# Reading an Antibody Interface on a Bacterial Cupin, Swap by Swap

The target is a cupin from Bacteria, a family named for its barrel-shaped fold. The binder is an antibody Fv, a VH domain paired with a VL domain. All structures and binding effects described here come from computation; none has been measured.

Target sequence: MSGQLGAFRNEYLVTTLRFTESWAGWEQHPQGEEIVCLLSGHVTLIQERDGSEVRTELTRTGEFAVNPLGTWHTADVHCESLVLFITAGEGTQTRPR

Starting design: VH: QVQLVQSGSEVKKPGASVTVSCKASGYTFPNYYIHWVRQAPGQGLEWIGWISPYYGFTNYGQKFEDRVSMTRETSISTAYMELRSLRSDDTAVYYCLTRIINENSYVDYWGQGTLVTVSS VL: DIQMTQSPSTLSASVGDRVTITCRASQTINSYLAWYQQKPGKAPNILIYKASNLANGVPARFSGGGSGTEFTLTISGLQPDDFATYYCQQLYSPTSTFGQGTKVEIK

Here is the predicted structure of the unmutated complex.
Amino acid sequence: MSGQLGAFRNEYLVTTLRFTESWAGWEQHPQGEEIVCLLSGHVTLIQERDGSEVRTELTRTGEFAVNPLGTWHTADVHCESLVLFITAGEGTQTRPR
Amino acid sequence: QVQLVQSGSEVKKPGASVTVSCKASGYTFPNYYIHWVRQAPGQGLEWIGWISPYYGFTNYGQKFEDRVSMTRETSISTAYMELRSLRSDDTAVYYCLTRIINENSYVDYWGQGTLVTVSS
Amino acid sequence: DIQMTQSPSTLSASVGDRVTITCRASQTINSYLAWYQQKPGKAPNILIYKASNLANGVPARFSGGGSGTEFTLTISGLQPDDFATYYCQQLYSPTSTFGQGTKVEIK
């Protein structure tokens, strides 16, 4: 089956991660948007947009935000939090905060 | 509580390599970047690179890209910086540092520095 | 790499003076700039992060300003403990860089 139908690429990762500490770095995903959905806890998503920081509070289960294509983002974690990510992860870049 | 302890001073000849170690304690080592910075005698600070210990991702300054390697051993919370093909102008104090960040706080922790002397 | 240029290289001042150090980036770094103080024989200490935020324990006489390509560190009412060398650092690019430093000397 491989090779005869062309290259199928499933570019999205669906991942649940547990955080107890704020992120140490920024990330960006050059291949697609990312959904960040809170499952429990309290997280502030921080995005760099047009030269300034945009902050989105996630405090309720099921609240989500979108990291647009190529948008540098990081997070402050206020308590133990469980977060669902739907990410186009290919080519992800990082930098220290 | 947070502490970075570096390996001792070194004397090297031109053309040799040096590895400086940086042992971390008091925080969750894989979660925070380790940066390496040097300062030649009487000169300013020069950023060398960083490593993200969880994944082992690195970025190096353009000046060092061909000569530096940064690694880590997570099981002993230790980062390493190797500088190859040493020249006399690589004589400097080499620092490791990490940044611990929370909502309203930005704290740097620096190692004590490692003097590397390159002389014939 | 983004080039960071500080001015002046050396500054002579008296206790009580207001001093301003500038840092210029070769391209925009938005507000991702830190200021450090370093005394002889010691590692640097962070003063300012994200251009204008005081780091923990830093006296209120220190302030930072600017964005884009032009940044300032201001010391209002210089104290004896403030005679040191000051560095800016950009944290915008994955490859960080420092300015060349500004030495503040007693007049």

Residues are numbered sequentially along each chain, so antibody numbering schemes do not apply.

In the starting model, VH covers one side of the site. T28, N31 and Y32 hydrogen-bond to the target's E21. Y33 spreads over A24, G25, R95 and P96 and hydrogen-bonds to T94, while H35 and W50 rest against P96. Farther along, I101 and Y106 meet R97, and E103 hydrogen-bonds to H78. VL takes the acidic side: N30 and Y32 reach E48, Y32 also reaches E53, and K50 forms a salt bridge with E53. Y92 and P94 sit at R95. The site therefore mixes acidic residues (E21, E48, E53), basic ones (R95, R97) and an apolar patch around A24 and P96.

Each mutant below is compared with the running best, which at first is the starting design.

## 1. VL position 92

The swap is Y to R at position 92 of VL. The old Y92 offers R95 a hydrogen bond from its backbone, and its side chain adds little.

This mutant is predicted to boost binding by a large margin, and it becomes the running best. R92 keeps the backbone bond, gains a salt bridge with the target's E48, and lies against both E48 and R95. The likely reason is charge: a positive side chain answers E48, apparently outweighing the nearby positive R95 and the loss of a hydrogen bond from VL Y32 to E48.

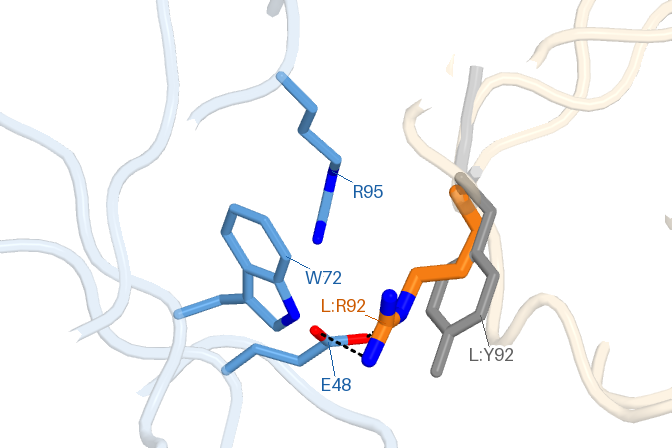
VL Y92 to R, with the old side chain in gray, the new one in orange, and target residues E48, W72 and R95 in blue. Only one of the repeated predictions is pictured each time, with dashes for its possible hydrogen bonds; the text goes by what most predictions agree on, which may be fewer bonds.

## 2. VH position 103 and VL position 92

Two swaps come together: E to K at position 103 of VH, and R to Q at position 92 of VL. E103 hydrogen-bonds to H78 but sits near the like-charged D76. R92 holds E48 by its salt bridge.

Predicted binding is far weaker, so the running best stays. K103 merely rests against H78, and Q92 keeps only the backbone bond to R95. Losing the charge pair with E48 probably hurts, although the two swaps cannot be separated here.

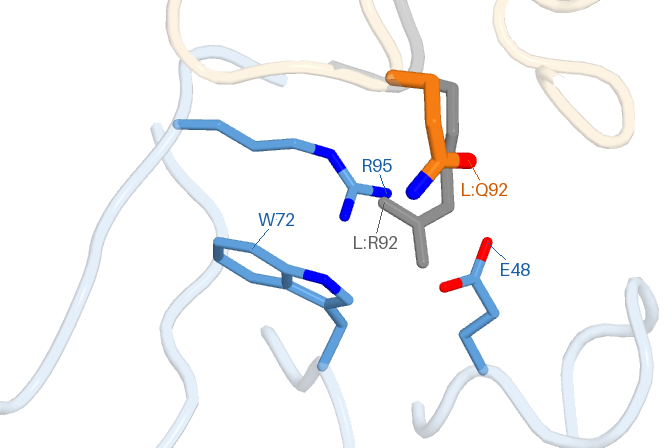
VL R92 to Q, shown with target residues E48, W72 and R95.

## 3. VH position 101 and VL position 94

This mutant combines I to Y at position 101 of VH with P to I at position 94 of VL. I101 lies against R97, and P94 against R95.

It is predicted to be strongly deleterious and is dropped. Locally the new residues look reasonable: Y101 adds a hydrogen bond to R97, and I94 moves onto W72. The whole binder shifts on the target, however, and the contacts alone do not explain the size of the loss.

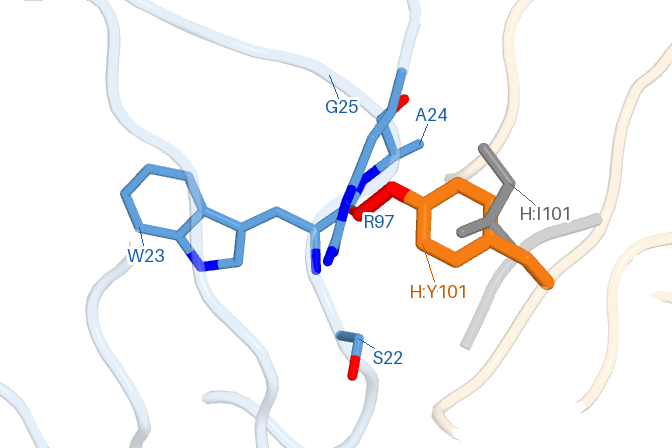
VH I101 to Y, shown with target residues S22, W23, A24, G25 and R97.

## 4. VH positions 28 and 33

Both swaps are in VH: T to S at position 28 and Y to S at position 33. T28 only grazes E21, whereas Y33 covers A24, R95 and P96.

The mutant is predicted to be neutral, and the running best is kept. S28 has no lasting contact and S33 just grazes A24. Meanwhile W50 moves against R95 and P53 against A24, so neighbors may be making up for the lost aromatic surface.

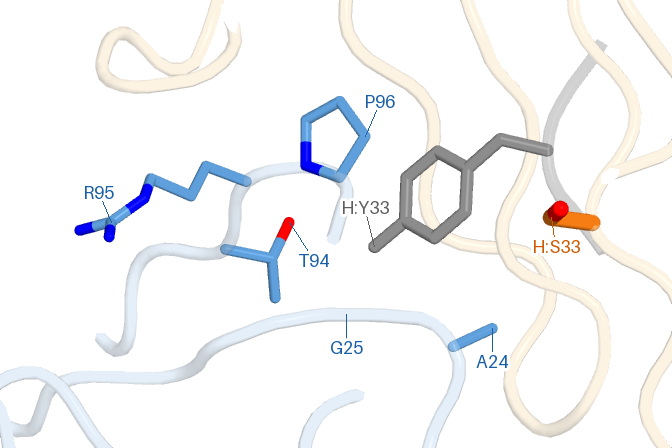
VH Y33 to S, shown with target residues A24, G25, T94, R95 and P96.

## 5. VH position 33

Here a single swap, Y to R at position 33 of VH, replaces the same aromatic side chain over A24, R95 and P96.

The mutant scores far below the running best in predicted binding and is not carried forward. The model cannot place it reliably, so no new contacts can be read. A likely reason is repulsion, since a positive charge is being brought to a patch that includes R95.

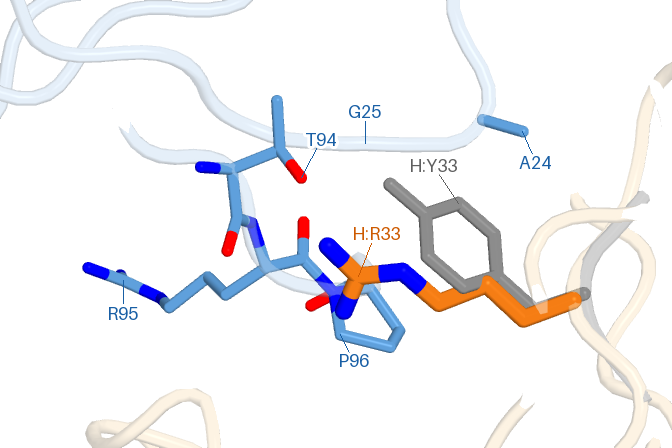
VH Y33 to R, laid onto the earlier design's pose, with target residues A24, G25, T94, R95 and P96.

## 6. VH position 31 and VL position 92

The pair is N to Q at position 31 of VH and R to K at position 92 of VL. N31 hydrogen-bonds to E21; R92 pairs with E48 and also lies against E48 and R95.

This mutant is predicted to be deleterious, leaving the running best unchanged. Q31 touches E21 without the hydrogen bond. K92 keeps the salt bridge and backbone bond but loses R92's packing. Matching the charge may not be enough without that broader contact, though Q31 could share the blame.

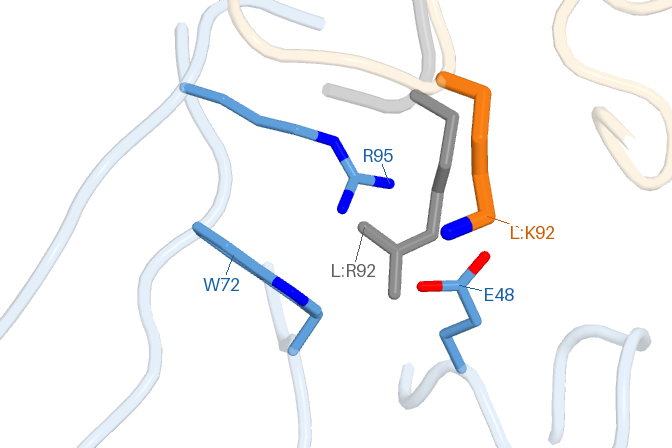
VL R92 to K, shown with target residues E48, W72 and R95.

## 7. VL positions 32 and 92

Two VL swaps are made: Y to K at position 32 and R to L at position 92. Y32 lies against W26, E48 and E53 and hydrogen-bonds to E53, next to R92 and its salt bridge with E48.

Predicted binding is much weaker, and the mutant is set aside. Neither new residue has a trustworthy position in the model. One plausible cost is that L92, being uncharged, cannot pair with E48; the part played by K32 remains unknown.

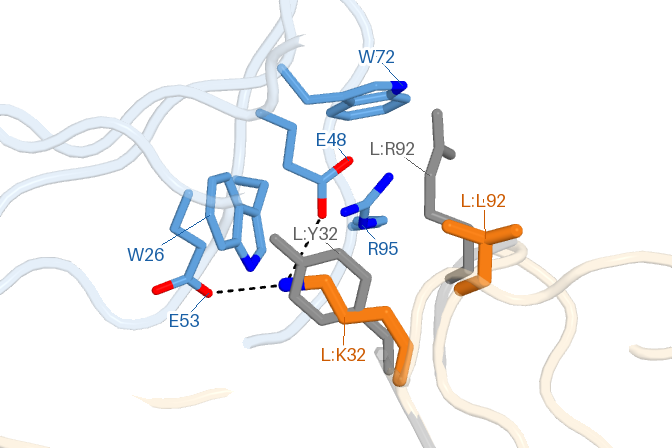
VL Y32 to K and R92 to L, shown with target residues W26, E48, E53, W72 and R95.

## 8. VH position 35 and VL position 92

H to Y at position 35 of VH joins R to K at position 92 of VL. H35 rests against P96, and R92 plays its usual double role at E48 and R95.

The pair is predicted to diminish binding, so the running best stands. Y35 still touches P96, and VL Y32 regains a hydrogen bond to E48. K92 again keeps its salt bridge but not the packing, which is the clearest loss in the model and a possible reason for the result.

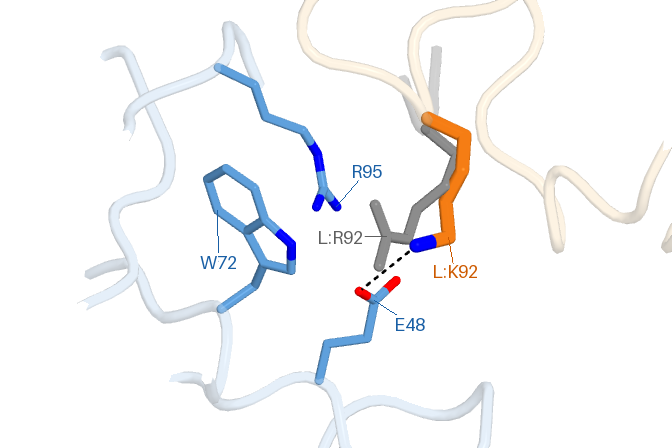
VL R92 to K, shown with target residues E48, W72 and R95.

## 9. VH position 103 and VL position 92

The swaps are E to D at position 103 of VH and R to Y at position 92 of VL. E103 hydrogen-bonds to H78, and R92 pairs with E48.

The mutant scores far below the running best in predicted binding and goes no further. D103, with its shorter side chain, makes no lasting contact, and Y92 retains only its backbone bond to R95. The second swap undoes the first mutant's change, which had a large predicted effect by itself, so losing the charge pair probably accounts for much of the drop.

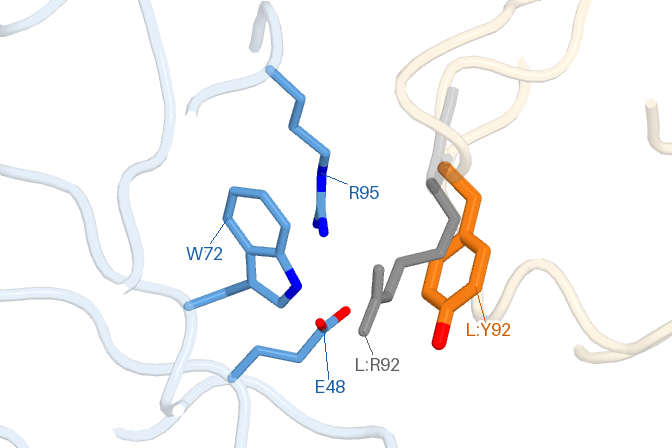
VL R92 to Y, shown with target residues E48, W72 and R95.

## 10. VL positions 30 and 92

Both swaps are in VL: N to R at position 30 and R to K at position 92. N30 hydrogen-bonds to E48 and sits against G51, close to where R92 makes its salt bridge.

This combination is predicted to be strongly deleterious, and the running best is retained. The model gives neither residue a dependable position. Both new side chains are positive in an acidic neighborhood, so simple charge matching does not explain the failure, and the contacts offer no further clue.

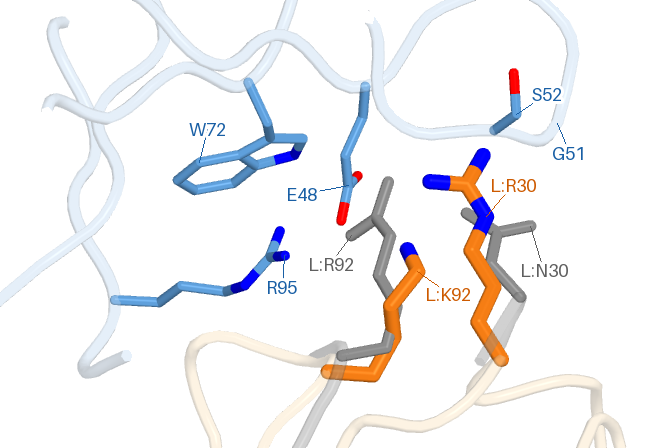
VL N30 to R and R92 to K, shown with target residues E48, G51, S52, W72 and R95.

## 11. VH position 50 and VL position 30

W to M at position 50 of VH is paired with N to Y at position 30 of VL. W50 rests against P96; N30 hydrogen-bonds to E48 and touches G51.

Predicted binding is weaker, and neither swap is kept. M50 actually touches more of the target, reaching T94, R95 and P96, while Y30 holds only G51. VL Y32 and R92 also lose packing against E48. The weakened hold on E48 is a likely reason, but the swaps are not isolated.

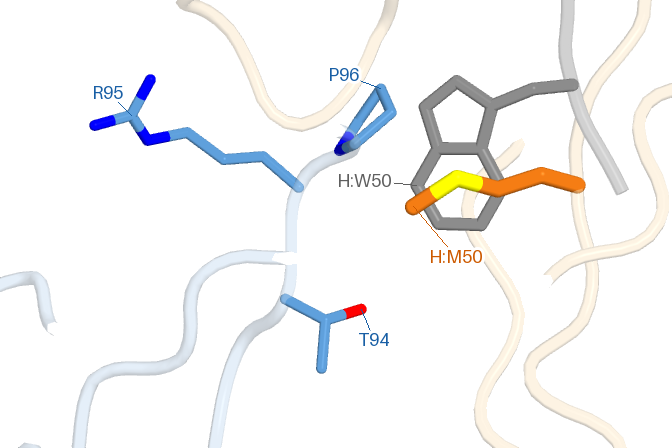
VH W50 to M, shown with target residues T94, R95 and P96.

## 12. VL positions 30 and 92

The VL pair is now N to Q at position 30 and R to E at position 92. The old residues both engage E48, N30 by a hydrogen bond and R92 by a salt bridge.

The mutant is predicted to diminish binding severely and is discarded. Its contacts cannot be read with confidence. At position 92, a negative side chain would probably repel E48 where a positive one attracted it; the effect of Q30 is not separable.

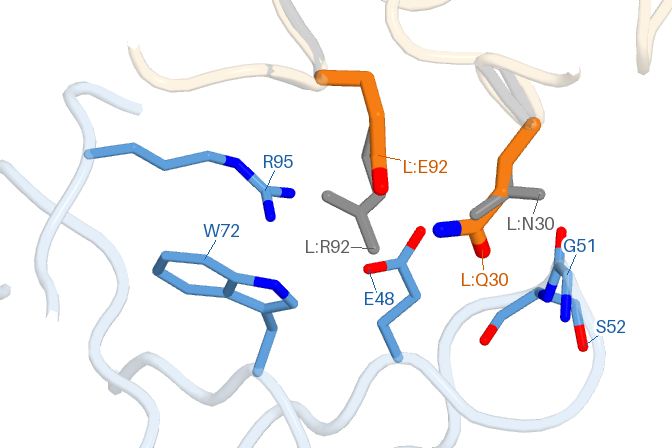
VL N30 to Q and R92 to E, laid onto the earlier design's pose, with target residues E48, G51, S52, W72 and R95.

## 13. VH positions 102 and 106

Two VH swaps are tested: N to Q at position 102 and Y to H at position 106. N102 has only a marginal contact with D76, while Y106 lies against R97.

The result is predicted to be neutral, so the running best remains in place. Q102 makes no lasting contact, and H106 still lies against R97. H is also aromatic, which may be why it can stand in for Y here.

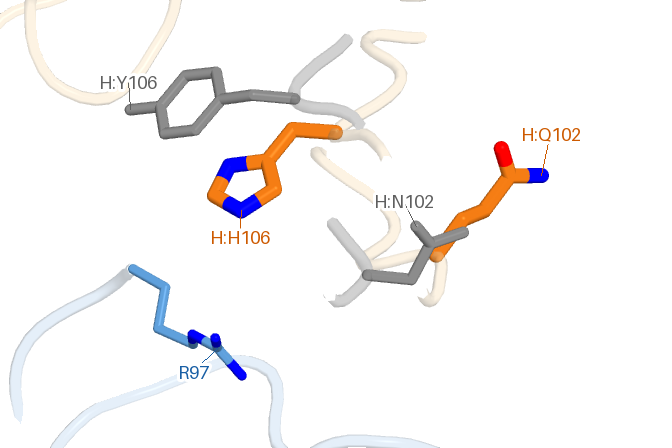
VH N102 to Q and Y106 to H, shown with target residue R97.

## 14. VH position 33 and VL position 93

This mutant carries Y to V at position 33 of VH and S to N at position 93 of VL. Y33 covers A24, R95 and P96; S93 has no lasting contact.

It is predicted to be strongly deleterious, and the running best holds. Neither new residue can be placed reliably. Lost aromatic surface is not a sufficient explanation, because S at position 33 was neutral in its own pair. The cause stays open.

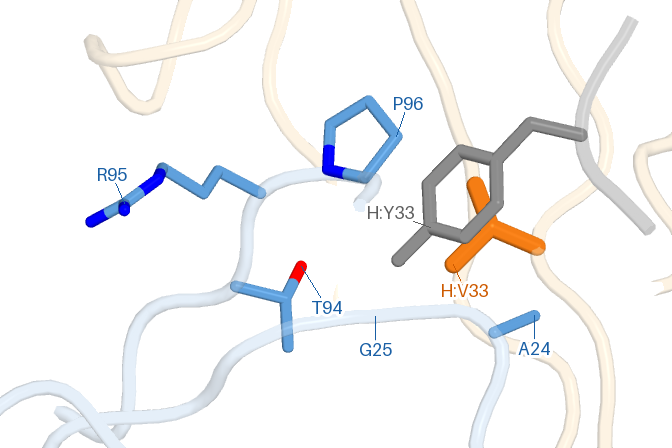
VH Y33 to V, shown with target residues A24, G25, T94, R95 and P96.

## 15. VH position 33 and VL position 94

Y to G at position 33 of VH comes with P to M at position 94 of VL. Y33 covers A24, R95 and P96, and P94 lies against R95.

The pair is predicted to be beneficial and becomes the running best. The binder shifts: G33 only grazes A24, but VH W50, S52 and P53 now meet R95, T94 and A24 respectively. M94 reaches W72 and Q93, while N31 loses its hydrogen bond to E21. M's long, apolar side chain may help at W72, but the gain belongs to the pair.

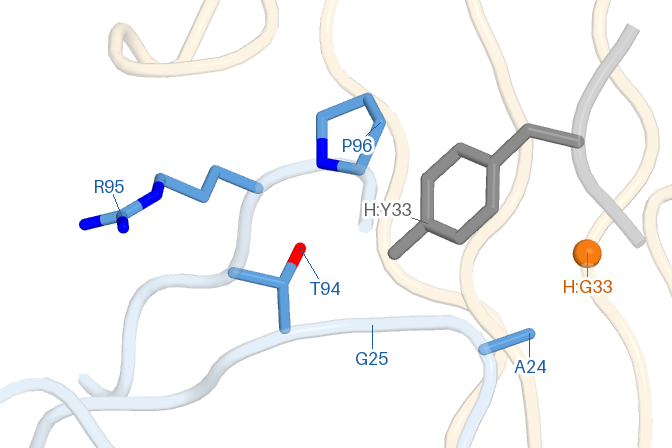
VH Y33 to G, shown with target residues A24, G25, T94, R95 and P96.

## 16. VH positions 50 and 106

The VH swaps are W to T at position 50 and Y to M at position 106. In the new running best, W50 spans T94, R95 and P96, and Y106 hydrogen-bonds to the backbone of R97.

Predicted binding is weaker, and the mutant is not adopted. T50 has only a slight contact with P96, and M106 hardly meets R97. T is much smaller than W, and M cannot replace Y's hydrogen bond, so either loss could contribute.

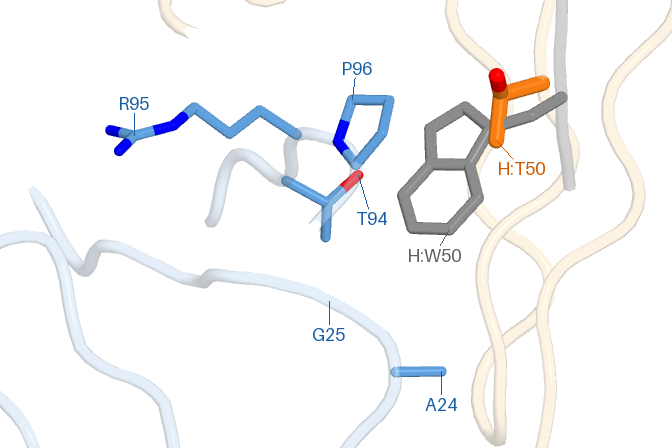
VH W50 to T, shown with target residues A24, G25, T94, R95 and P96.

## 17. VH position 100 and VL position 93

I to G at position 100 of VH is combined with S to I at position 93 of VL. Both old residues are marginal: I100 comes near E21, and S93 near R95 and P96.

The mutant scores far below the running best in predicted binding, and neither swap survives. The new residues have no reliable placement. So little direct contact was at stake that the contacts do not explain the large loss.

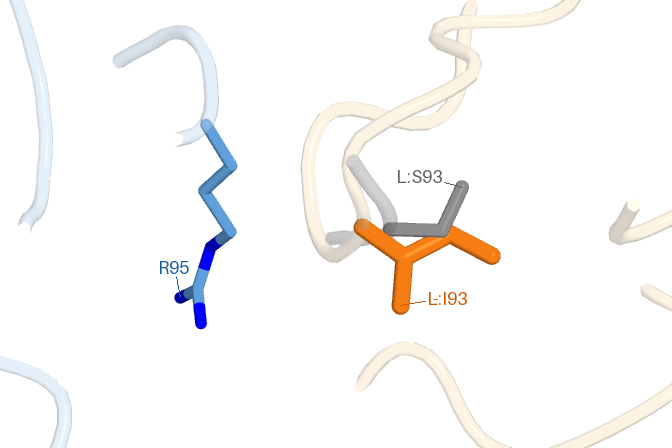
VL S93 to I, laid onto the earlier design's pose, with target residue R95.

## 18. VH positions 33 and 103

The two VH swaps are G to F at position 33 and E to L at position 103. G33 only grazes A24, and E103 hydrogen-bonds to H78.

This mutant is predicted to be beneficial and replaces the running best. F33 covers A24, G25, T94, R95 and P96, while L103 lies against D76 and H78. W50, S52 and P53 give up some of their recent contacts. F's large aromatic surface probably suits the apolar part of this patch, though L103 may also contribute.

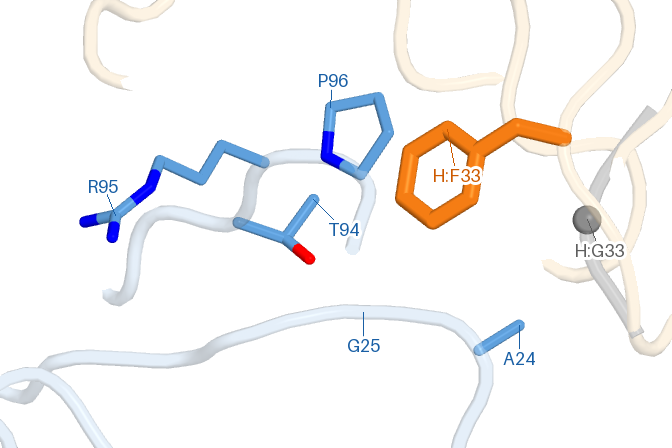
VH G33 to F, shown with target residues A24, G25, T94, R95 and P96.

## The final design

The last mutant is the best overall, with predicted binding far stronger than the starting design's. It differs from the start by F33 and L103 in VH, and R92 and M94 in VL.

Final design: VH: QVQLVQSGSEVKKPGASVTVSCKASGYTFPNYFIHWVRQAPGQGLEWIGWISPYYGFTNYGQKFEDRVSMTRETSISTAYMELRSLRSDDTAVYYCLTRIINLNSYVDYWGQGTLVTVSS VL: DIQMTQSPSTLSASVGDRVTITCRASQTINSYLAWYQQKPGKAPNILIYKASNLANGVPARFSGGGSGTEFTLTISGLQPDDFATYYCQQLRSMTSTFGQGTKVEIK

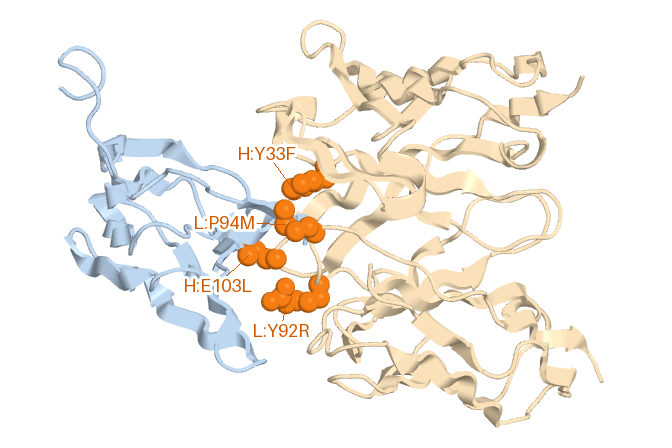
The whole final complex, with the target in pale blue, the binder in pale orange, and the side chains that differ from the start as orange spheres.

## What this target wants from a binder

The clearest lesson is at VL position 92, facing E48 and R95. The predictions favor R, which combines a positive charge with broad contact. Y is far worse in a direct comparison. K, Q, L and E all appear in weaker mutants, but always beside another swap. Nearby, VL N30, Y32 and K50 engage E48 and E53 in the final model. Every mutant that changes N30 or Y32 is predicted to be worse, so keeping both is the cautious choice; K50 is untested.

VH position 33 faces A24, G25, T94, R95 and P96. The predictions favor a large, uncharged aromatic such as F, but with doubt, because G also appears in an improved pair and S in a neutral one. R is the side chain to avoid: it fails badly on its own. V fails too, though only in a pair.

Around these positions, VH W50 supplies apolar surface at T94 and P96, and both mutants that replace it are predicted to be worse. At VH 106, an aromatic residue seems suitable against R97: Y is kept, H is tolerated in a pair, and M appears in a weaker one. L at VH 103 and M at VL 94 each arrive within a favorable pair, so they are promising rather than proven.

In short, the predictions favor positive charge toward E48 and E53, aromatic surface over the A24 and P96 patch, and no added positive charge at VH 33, beside R95. They also warn that matching charge alone is not enough, and that swaps at residues with little direct contact can still be costly.